# Reading a nanobody interface on an Ecp2 effector domain

The surface this nanobody covers is a patch of short strands and their neighboring loops, with aromatic side chains, a few charges and stretches of exposed backbone. It belongs to an Ecp2 effector protein domain-containing protein from the leotiomyceta fungi. Nothing here rests on measurement: every structure and every effect on binding is predicted.

The target sequence: MRANILFALAASLLLTYASPVHPKRKDRCITMALYQDNDCQIPVPGTGNTTVNAGTCDTNVKTGWLSAIIIANNELDLDPKWPHGPEFYERNNCAVGQKRHGYSGKMGPCLRNFGFVANAVGLW

The starting nanobody, 125 residues long: EVQLLESGGGEVQPGGSLRLSCAASGFTVSWSEVSWYRQAPGKQREWVSTINPFGGIDYAESVKGRFTISRDNAKNTLYLQMSSLRAEDTAVYYCAKGEPETVGPGEYIFLKYYWGQGTLVTVKP

Co-folded model of the target and the binder:
Amino acid sequence: MRANILFALAASLLLTYASPVHPKRKDRCITMALYQDNDCQIPVPGTGNTTVNAGTCDTNVKTGWLSAIIIANNELDLDPKWPHGPEFYERNNCAVGQKRHGYSGKMGPCLRNFGFVANAVGLW
Amino acid sequence: EVQLLESGGGEVQPGGSLRLSCAASGFTVSWSEVSWYRQAPGKQREWVSTINPFGGIDYAESVKGRFTISRDNAKNTLYLQMSSLRAEDTAVYYCAKGEPETVGPGEYIFLKYYWGQGTLVTVKP
């Protein structure tokens, strides 16, 4: 169908063909455990785990965090050339002109040593 | 192949307005960090504005309050609405796409850019 889009200009009625459309961004999310220390030992109190949808900026964790673990990822991107994962921001917004640090979406590692207290997270 | 094609430049009077467009192909604008830069004659290229996938926006101090970056996801197009134009805004304007580069296991930064060909904006004296 995609290679045949040109062939099917007169027959666009057929539906086989979900391929040319990029996945909906809202369908991608990760869930993280956030920590007050730099070694993923002391959970941020009262918030539980944080789920972030792709293309959004989450600012709900008011105390900030120093480390995090990705504990769920419904679309794991392991391509080291294009690691579409979380990006942590120092302020309580995701504006570009501030301290920020990005990671891949790989679950398990303690994400730490980013050099600031994070107060927002965006998912690429 | 990533391609960026700017348009909308031209001559304008001081105080006037223009809207620049950047038609993108080979990547999805709404999933990328995309920016406007400009280069006046004899000057180095300078950053103007950036928008990211999370709706984060930032501007160079010299254009805050006068320029607005936006995008149209259906058209895969980035815009720069310029108003209250001044002689010092005369430049070739470029759009740019950030490319993440891996700097360690599971870590990345944005160091590389893909550039358009530019569109000339001239603010008459």

Residues are numbered sequentially along each chain, not by an antibody scheme. Substitutions are always in the nanobody, within its binding loops CDR1, CDR2 and CDR3. Each mutant is built from and compared with the parent, the best design so far, and its substitutions carry forward only if it ranks higher.

## 1. D58Y

In CDR2, D58 hydrogen bonds to the backbone of target G97. Can the D58Y mutant out-bind the parent? No, it is predicted to fall far short.

The mutant has no reliable modelled position on the target. A bulky ring may fit poorly where a short acid meets this loop.

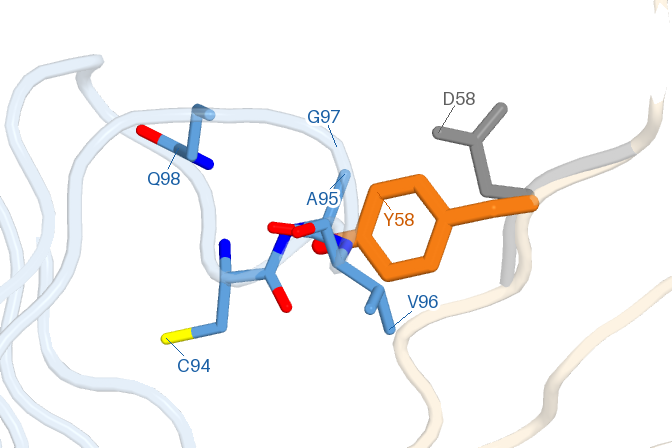
D58Y overlaid on the parent's pose, with the old side chain gray, the new one orange and target residues C94 to Q98 blue. Here and below, any dashes link polar atoms that lie close in one sampled model; the text goes by what most predictions agree on, which may be fewer bonds.

## 2. D58Q + G98L + P100Y

D58, the partner of target G97, now changes with two CDR3 residues: G98, which has no lasting contact, and P100, which rests against target P83. How does this trio look for binding? Poor; predicted binding deteriorates.

The new contacts are uncertain. Replacing a glycine and a proline could reshape CDR3, but the loss cannot be assigned to one substitution.

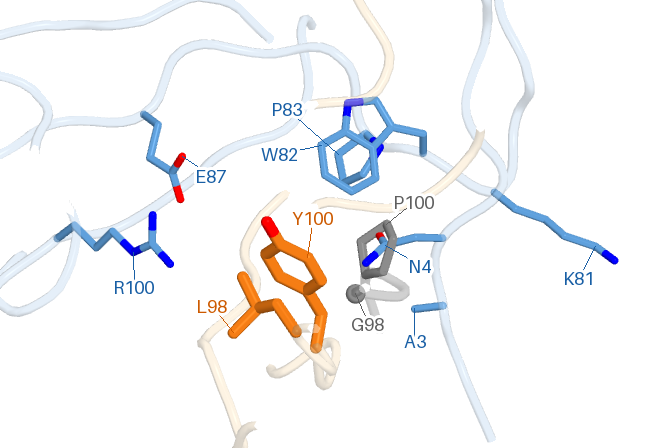
P100Y and G98L, with target residues including K81, W82 and P83.

## 3. T102V

T102 in CDR3 only grazes target P80. Is T102V bad news for binding? No, the prediction is neither good nor bad, and the parent stays.

Valine holds no consistent contact with the target. It is close to threonine in size and branching, which probably makes it an easy exchange at the edge of the interface.

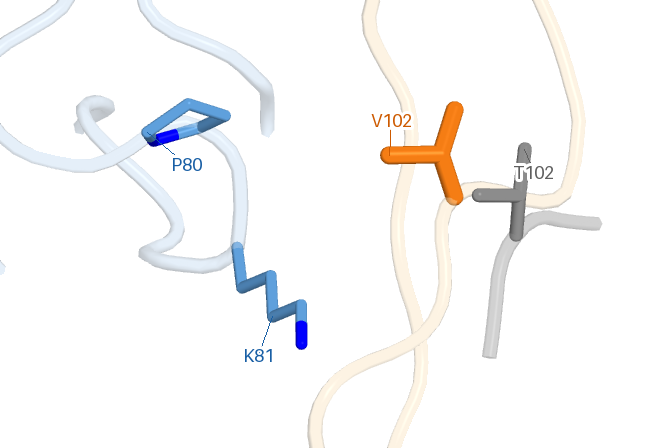
T102V, with target P80 and K81.

## 4. P53Q + F54L + E99D

In CDR2, P53 leans on target W124, while F54 nestles among target G55, T56, Y89, C94 and G122 to W124. E99 in CDR3 brushes target K81. Does changing all three outperform the parent? No, the mutant underperforms badly in the prediction.

No dependable pose emerges. Leucine may fill the phenylalanine's niche poorly, though either accompanying substitution could also contribute.

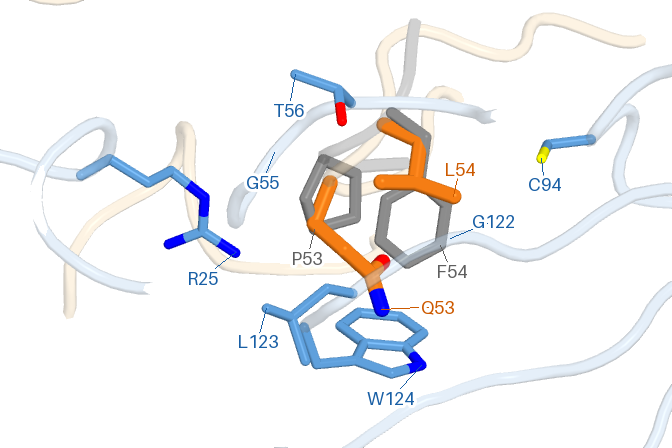
F54L and P53Q overlaid on the parent's pose, with target residues including G55, T56 and W124.

## 5. G56L

G56 in CDR2 makes glancing contact with target C94, A95 and V96. Can a leucine here beat the parent? No, its computed binding falls short.

The complex is too uncertain to show where leucine goes. Its branched shape may be an awkward match for this stretch of loop.

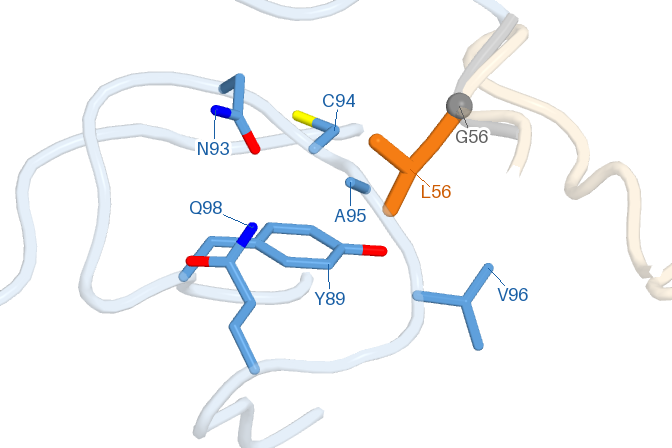
G56L overlaid on the parent's pose, with target residues including N93 to V96.

## 6. T102E

This substitution puts an acid in place of T102, which lightly touches target P80. How does T102E look for binding? Unfavorable; binding is expected to weaken.

The nanobody's placement becomes unclear, so contacts offer no explanation. Since valine is tolerated, glutamate's charge or greater length is a likelier cause than the missing hydroxyl.

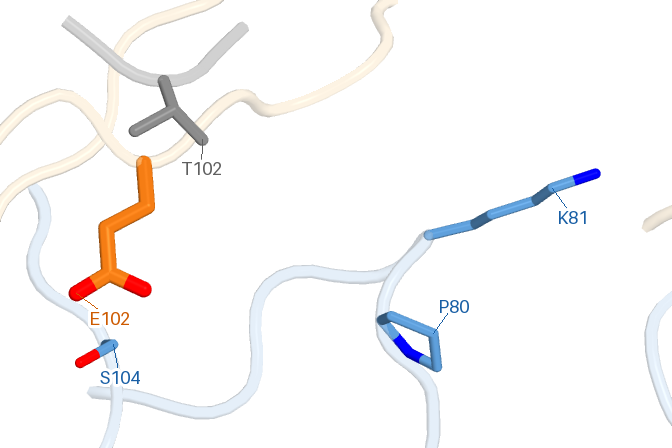
T102E, with target P80, K81 and S104.

## 7. E33R

E33 in CDR1 forms a salt bridge with target R100 and lies against target W124. Is E33R bad news for binding? Yes, the prediction is very bad news.

There is no convincing bound arrangement. The reversal removes an attraction and would put two positive side chains together, a plausible reason for so large a loss.

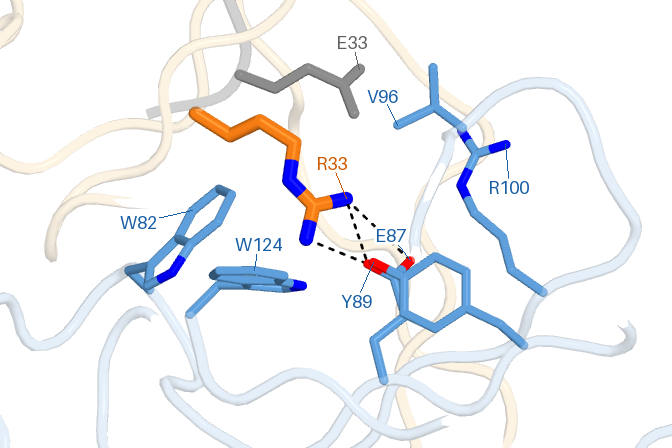
E33R, with target residues including R100 and W124.

## 8. W31M

W31 in CDR1 lies against target H22, P23 and R25. Is it fair to say that W31M outperforms the parent? No, it is predicted to underperform.

Methionine's contacts cannot be read with confidence. A flexible chain probably replaces a broad aromatic face only imperfectly on this part of the target.

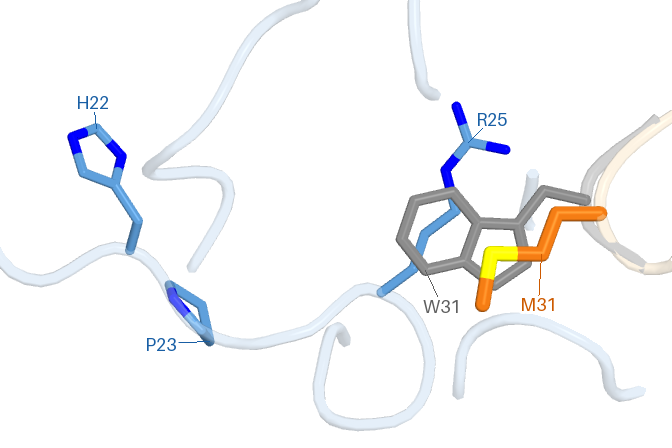
W31M, with target H22, P23 and R25.

## 9. F54Y

F54 sits in the niche lined by target G55, T56, Y89, C94 and G122 to W124, and tyrosine adds just a hydroxyl. Can F54Y out-bind the parent? No, it falls short in the prediction.

The modelled pose is unreliable. The niche may lack either room for the hydroxyl or a hydrogen bond partner to offset burying it.

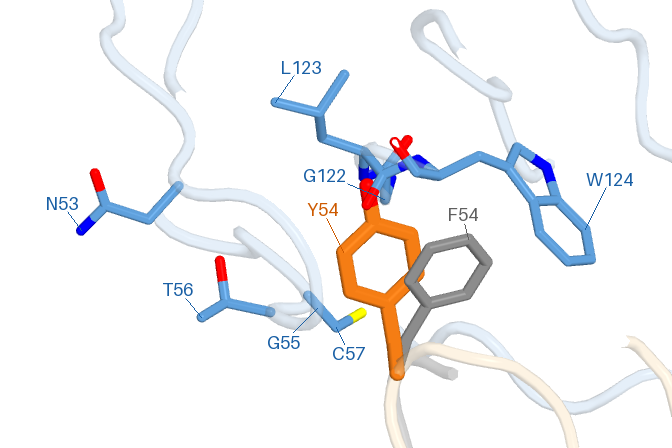
F54Y overlaid on the parent's pose, with target residues including G55 to C57 and G122 to W124.

## 10. N52F + F54S + T102F

N52 in CDR2 hydrogen bonds to the backbone of target C94 and touches target V96. F54 fills its niche, and T102 skims target P80. How does replacing all three look? Very poor; computed binding deteriorates sharply.

No trustworthy complex results. Losing both a backbone hydrogen bond and a well-enclosed ring could explain this, but the individual effects are not separated.

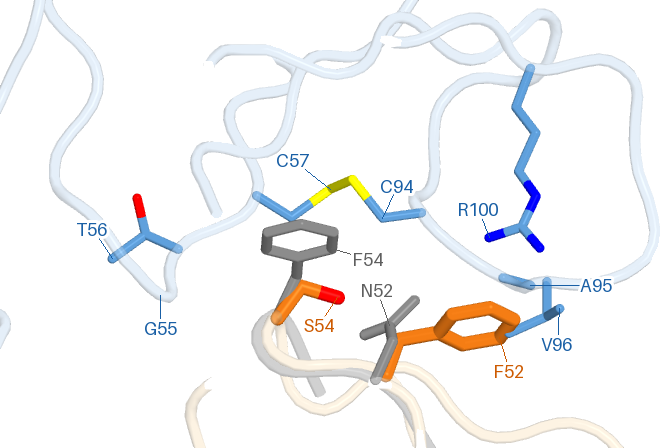
F54S and N52F overlaid on the parent's pose, with target residues including G55, T56, C94 and V96.

## 11. T50N + N52I + G106Y

T50 and N52 in CDR2 both touch target V96, and N52 bonds to the backbone of target C94. G106 in CDR3 shares a backbone hydrogen bond with target S104. Is this combination bad news? Yes, predicted binding is far worse.

The mutant cannot be placed with any certainty. Isoleucine cannot reproduce asparagine's side-chain hydrogen bond, which is one possible cause among several.

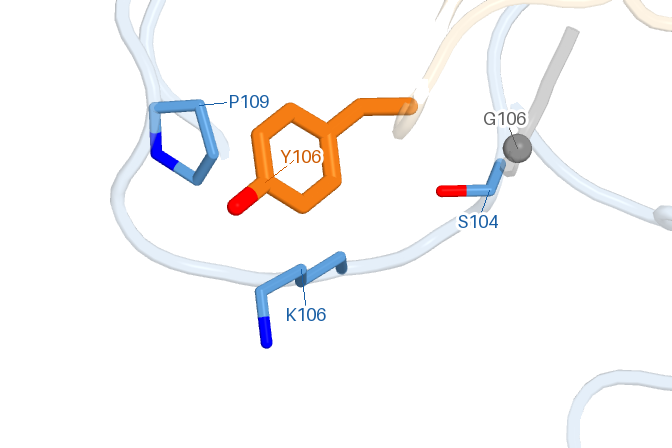
G106Y, with target S104, K106 and P109.

## 12. G56F

G56, in faint contact with target C94, A95 and V96, receives an aromatic ring. Does G56F outperform the parent? Yes, by a wide predicted margin, and it becomes the new parent.

F56 settles against target N93, C94 and A95. Since leucine fares worse than glycine here, the gain probably depends on a flat ring more than on hydrophobicity alone.

The pose also shifts. W31 leaves target P23, D58 loses its hydrogen bond to target G97, and E107 in CDR3 loses its bond to target H101. The new arrangement apparently more than repays those losses.

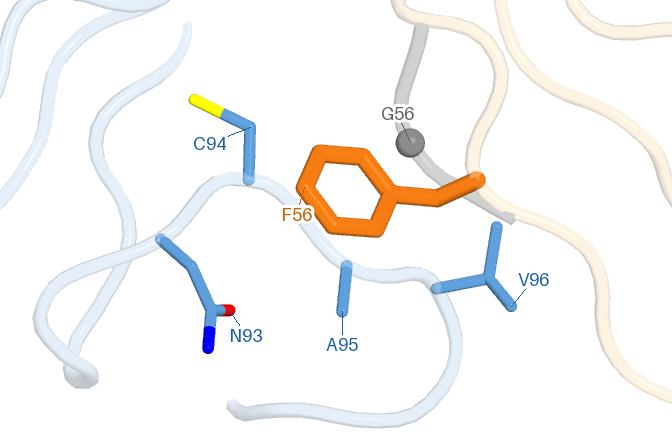
G56F, with target N93, C94, A95 and V96.

## 13. P53E

In the parent carrying F56, P53 still rests on target W124. Can P53E out-bind it? No, it is expected to fall far short.

No clear binding mode appears. Proline likely both offers a nonpolar surface to the tryptophan and holds the CDR2 turn in shape, and a flexible acid suits neither job.

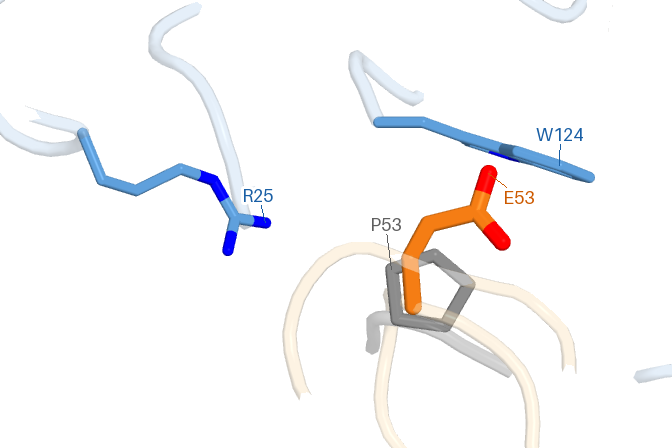
P53E overlaid on the parent's pose, with target R25 and W124.

## 14. W31Y + G106W + E107K

W31 now lies against target R25. G106 grazes target Y103 and L111, while E107 skims target G102 to S104. How do these substitutions look together? Poor; modelled binding declines.

Y31 keeps the contact with target R25, W106 makes a backbone hydrogen bond with target S104, and K107 lies along target H101 and Y103. These reasonable-looking contacts do not explain the decline.

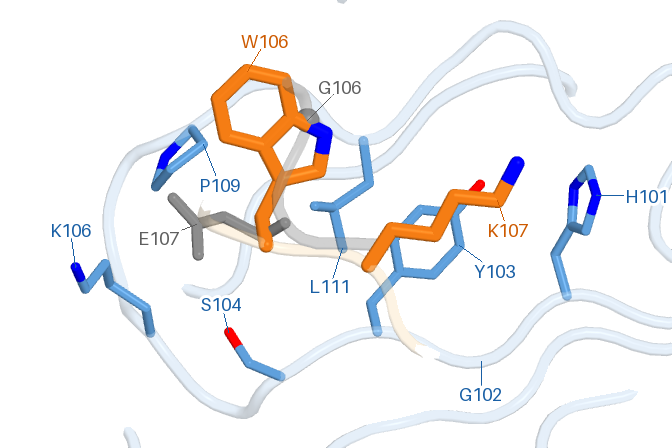
E107K and G106W, with target residues including H101, Y103 and S104.

## 15. F54L + F56L + Y108Q

F54 occupies its niche, which now includes target C57. F56 covers target N93 to A95, and Y108 in CDR3 meets target Y103. Is replacing these three rings bad news? Yes, the predicted loss is large.

The pose is left in doubt. Reduced aromatic packing is a reasonable suspect, consistent with the earlier contrast between leucine and phenylalanine at nanobody position 56, but each ring's share is unknown.

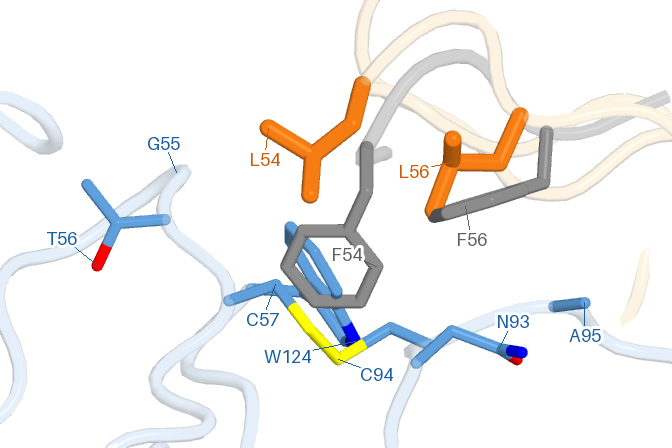
F54L and F56L, with target G55 to C57, N93 to A95 and W124.

## 16. S30Y + E33D + P53L

S30 in CDR1 has no regular partner, E33 pairs with target R100, and both E33 and P53 touch target W124. Does this mutant outperform the parent? No, its computed binding is much weaker.

D33 keeps the salt bridge, but neither it nor L53 holds on to target W124, and Y30 finds no stable contact. In a shifted pose, N52 loses target V96 and F54 loses target C57 and Y89, while E107 gains a hydrogen bond to target H101 and Y108 reaches target E87. Keeping the charge pair seems insufficient when the surrounding packing loosens.

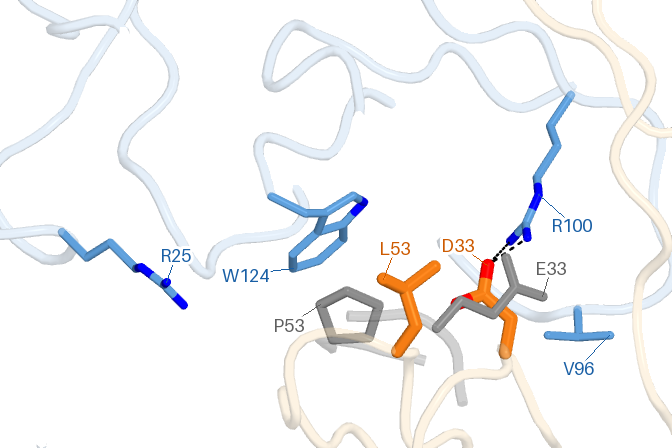
E33D and P53L, with target R25, V96, R100 and W124.

## 17. S30Y + F56L + D58G

S30 makes no lasting contact, F56 covers target N93 to A95, and D58 now sits against target V96. Can this mutant out-bind the parent? No, the prediction puts it far behind.

Its contacts remain unresolved. Giving up the F56 ring probably hurts, and glycine might also loosen CDR2, although neither effect is isolated here.

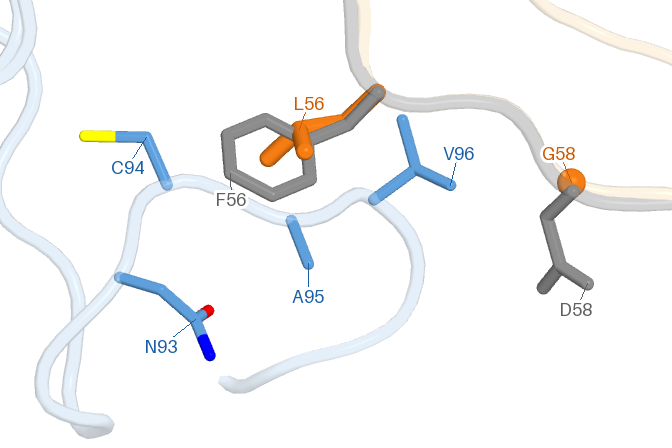
F56L and D58G overlaid on the parent's pose, with target N93 to V96.

## 18. S32L + T102V + I109Y

S32 in CDR1 has no consistent partner, and T102 brushes target P83 and S104. I109 in CDR3 lies against target G102 and Y103, sharing a backbone hydrogen bond with the former. How does this set look for binding? Promising: predicted binding improves, and all three substitutions are kept.

L32 reaches target W82 and W124. Y109 preserves isoleucine's contacts and adds a hydrogen bond to target E87, while E107 gains contact with target P109. V102 stays largely clear of the target and was neutral alone in an earlier parent. L32 and Y109 are therefore the likelier contributors, though neither is tested separately.

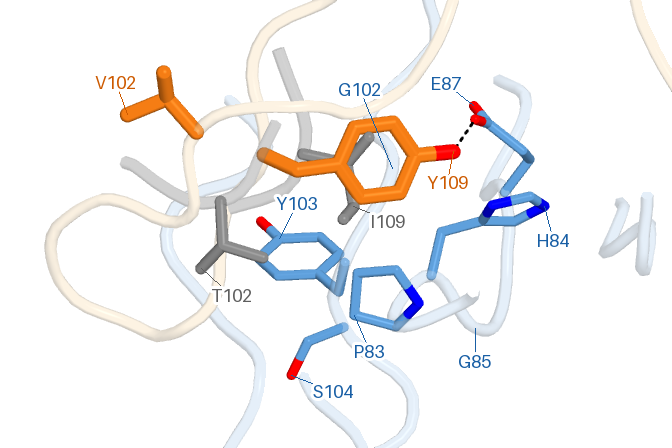
I109Y and T102V, with target residues including E87, G102 and Y103.

## The best design

The top-ranked design carries S32L + G56F + T102V + I109Y. It is predicted to bind far better than the start, with a confidently modelled interface.

Its sequence: EVQLLESGGGEVQPGGSLRLSCAASGFTVSWLEVSWYRQAPGKQREWVSTINPFGFIDYAESVKGRFTISRDNAKNTLYLQMSSLRAEDTAVYYCAKGEPEVVGPGEYYFLKYYWGQGTLVTVKP

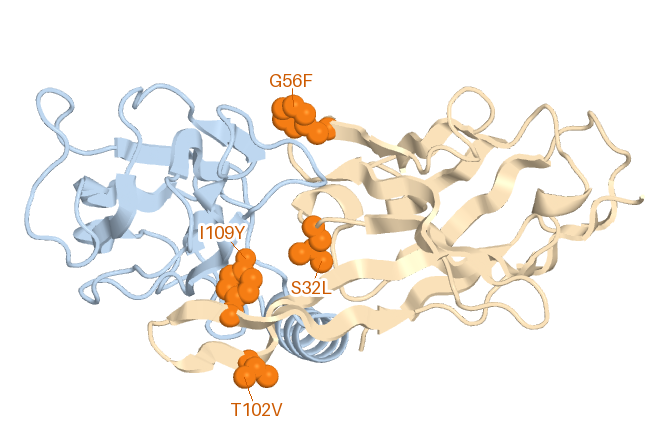
The whole final complex, with the target pale blue, the nanobody pale orange and side chains that differ from the start as orange spheres.

## What this target wants

The predictions favor an aromatic CDR2, with F54 in the niche beside target G122 to W124 and F56 against target N93 to A95. Around these rings, the best design keeps P53 on target W124, N52 bonded to the backbone of target C94, and the compact T50 and D58 beside target V96.

In CDR1, they favor glutamate at 33 opposite target R100 and tryptophan at 31 against target R25. Hydrophobic L32, which meets two target tryptophans, is favored as part of a set with CDR3's Y109, which bonds to target E87. CDR3 also pairs with a target strand, through backbone bonds from E107 to target S104 and from Y109 to target G102.

The predictions argue against a positive charge at nanobody position 33, glutamate at 53 or 102, methionine at 31, leucine at 56, and tyrosine at 54 or 58. Shape appears to matter as much as chemical class, since even one added hydroxyl can lower predicted binding.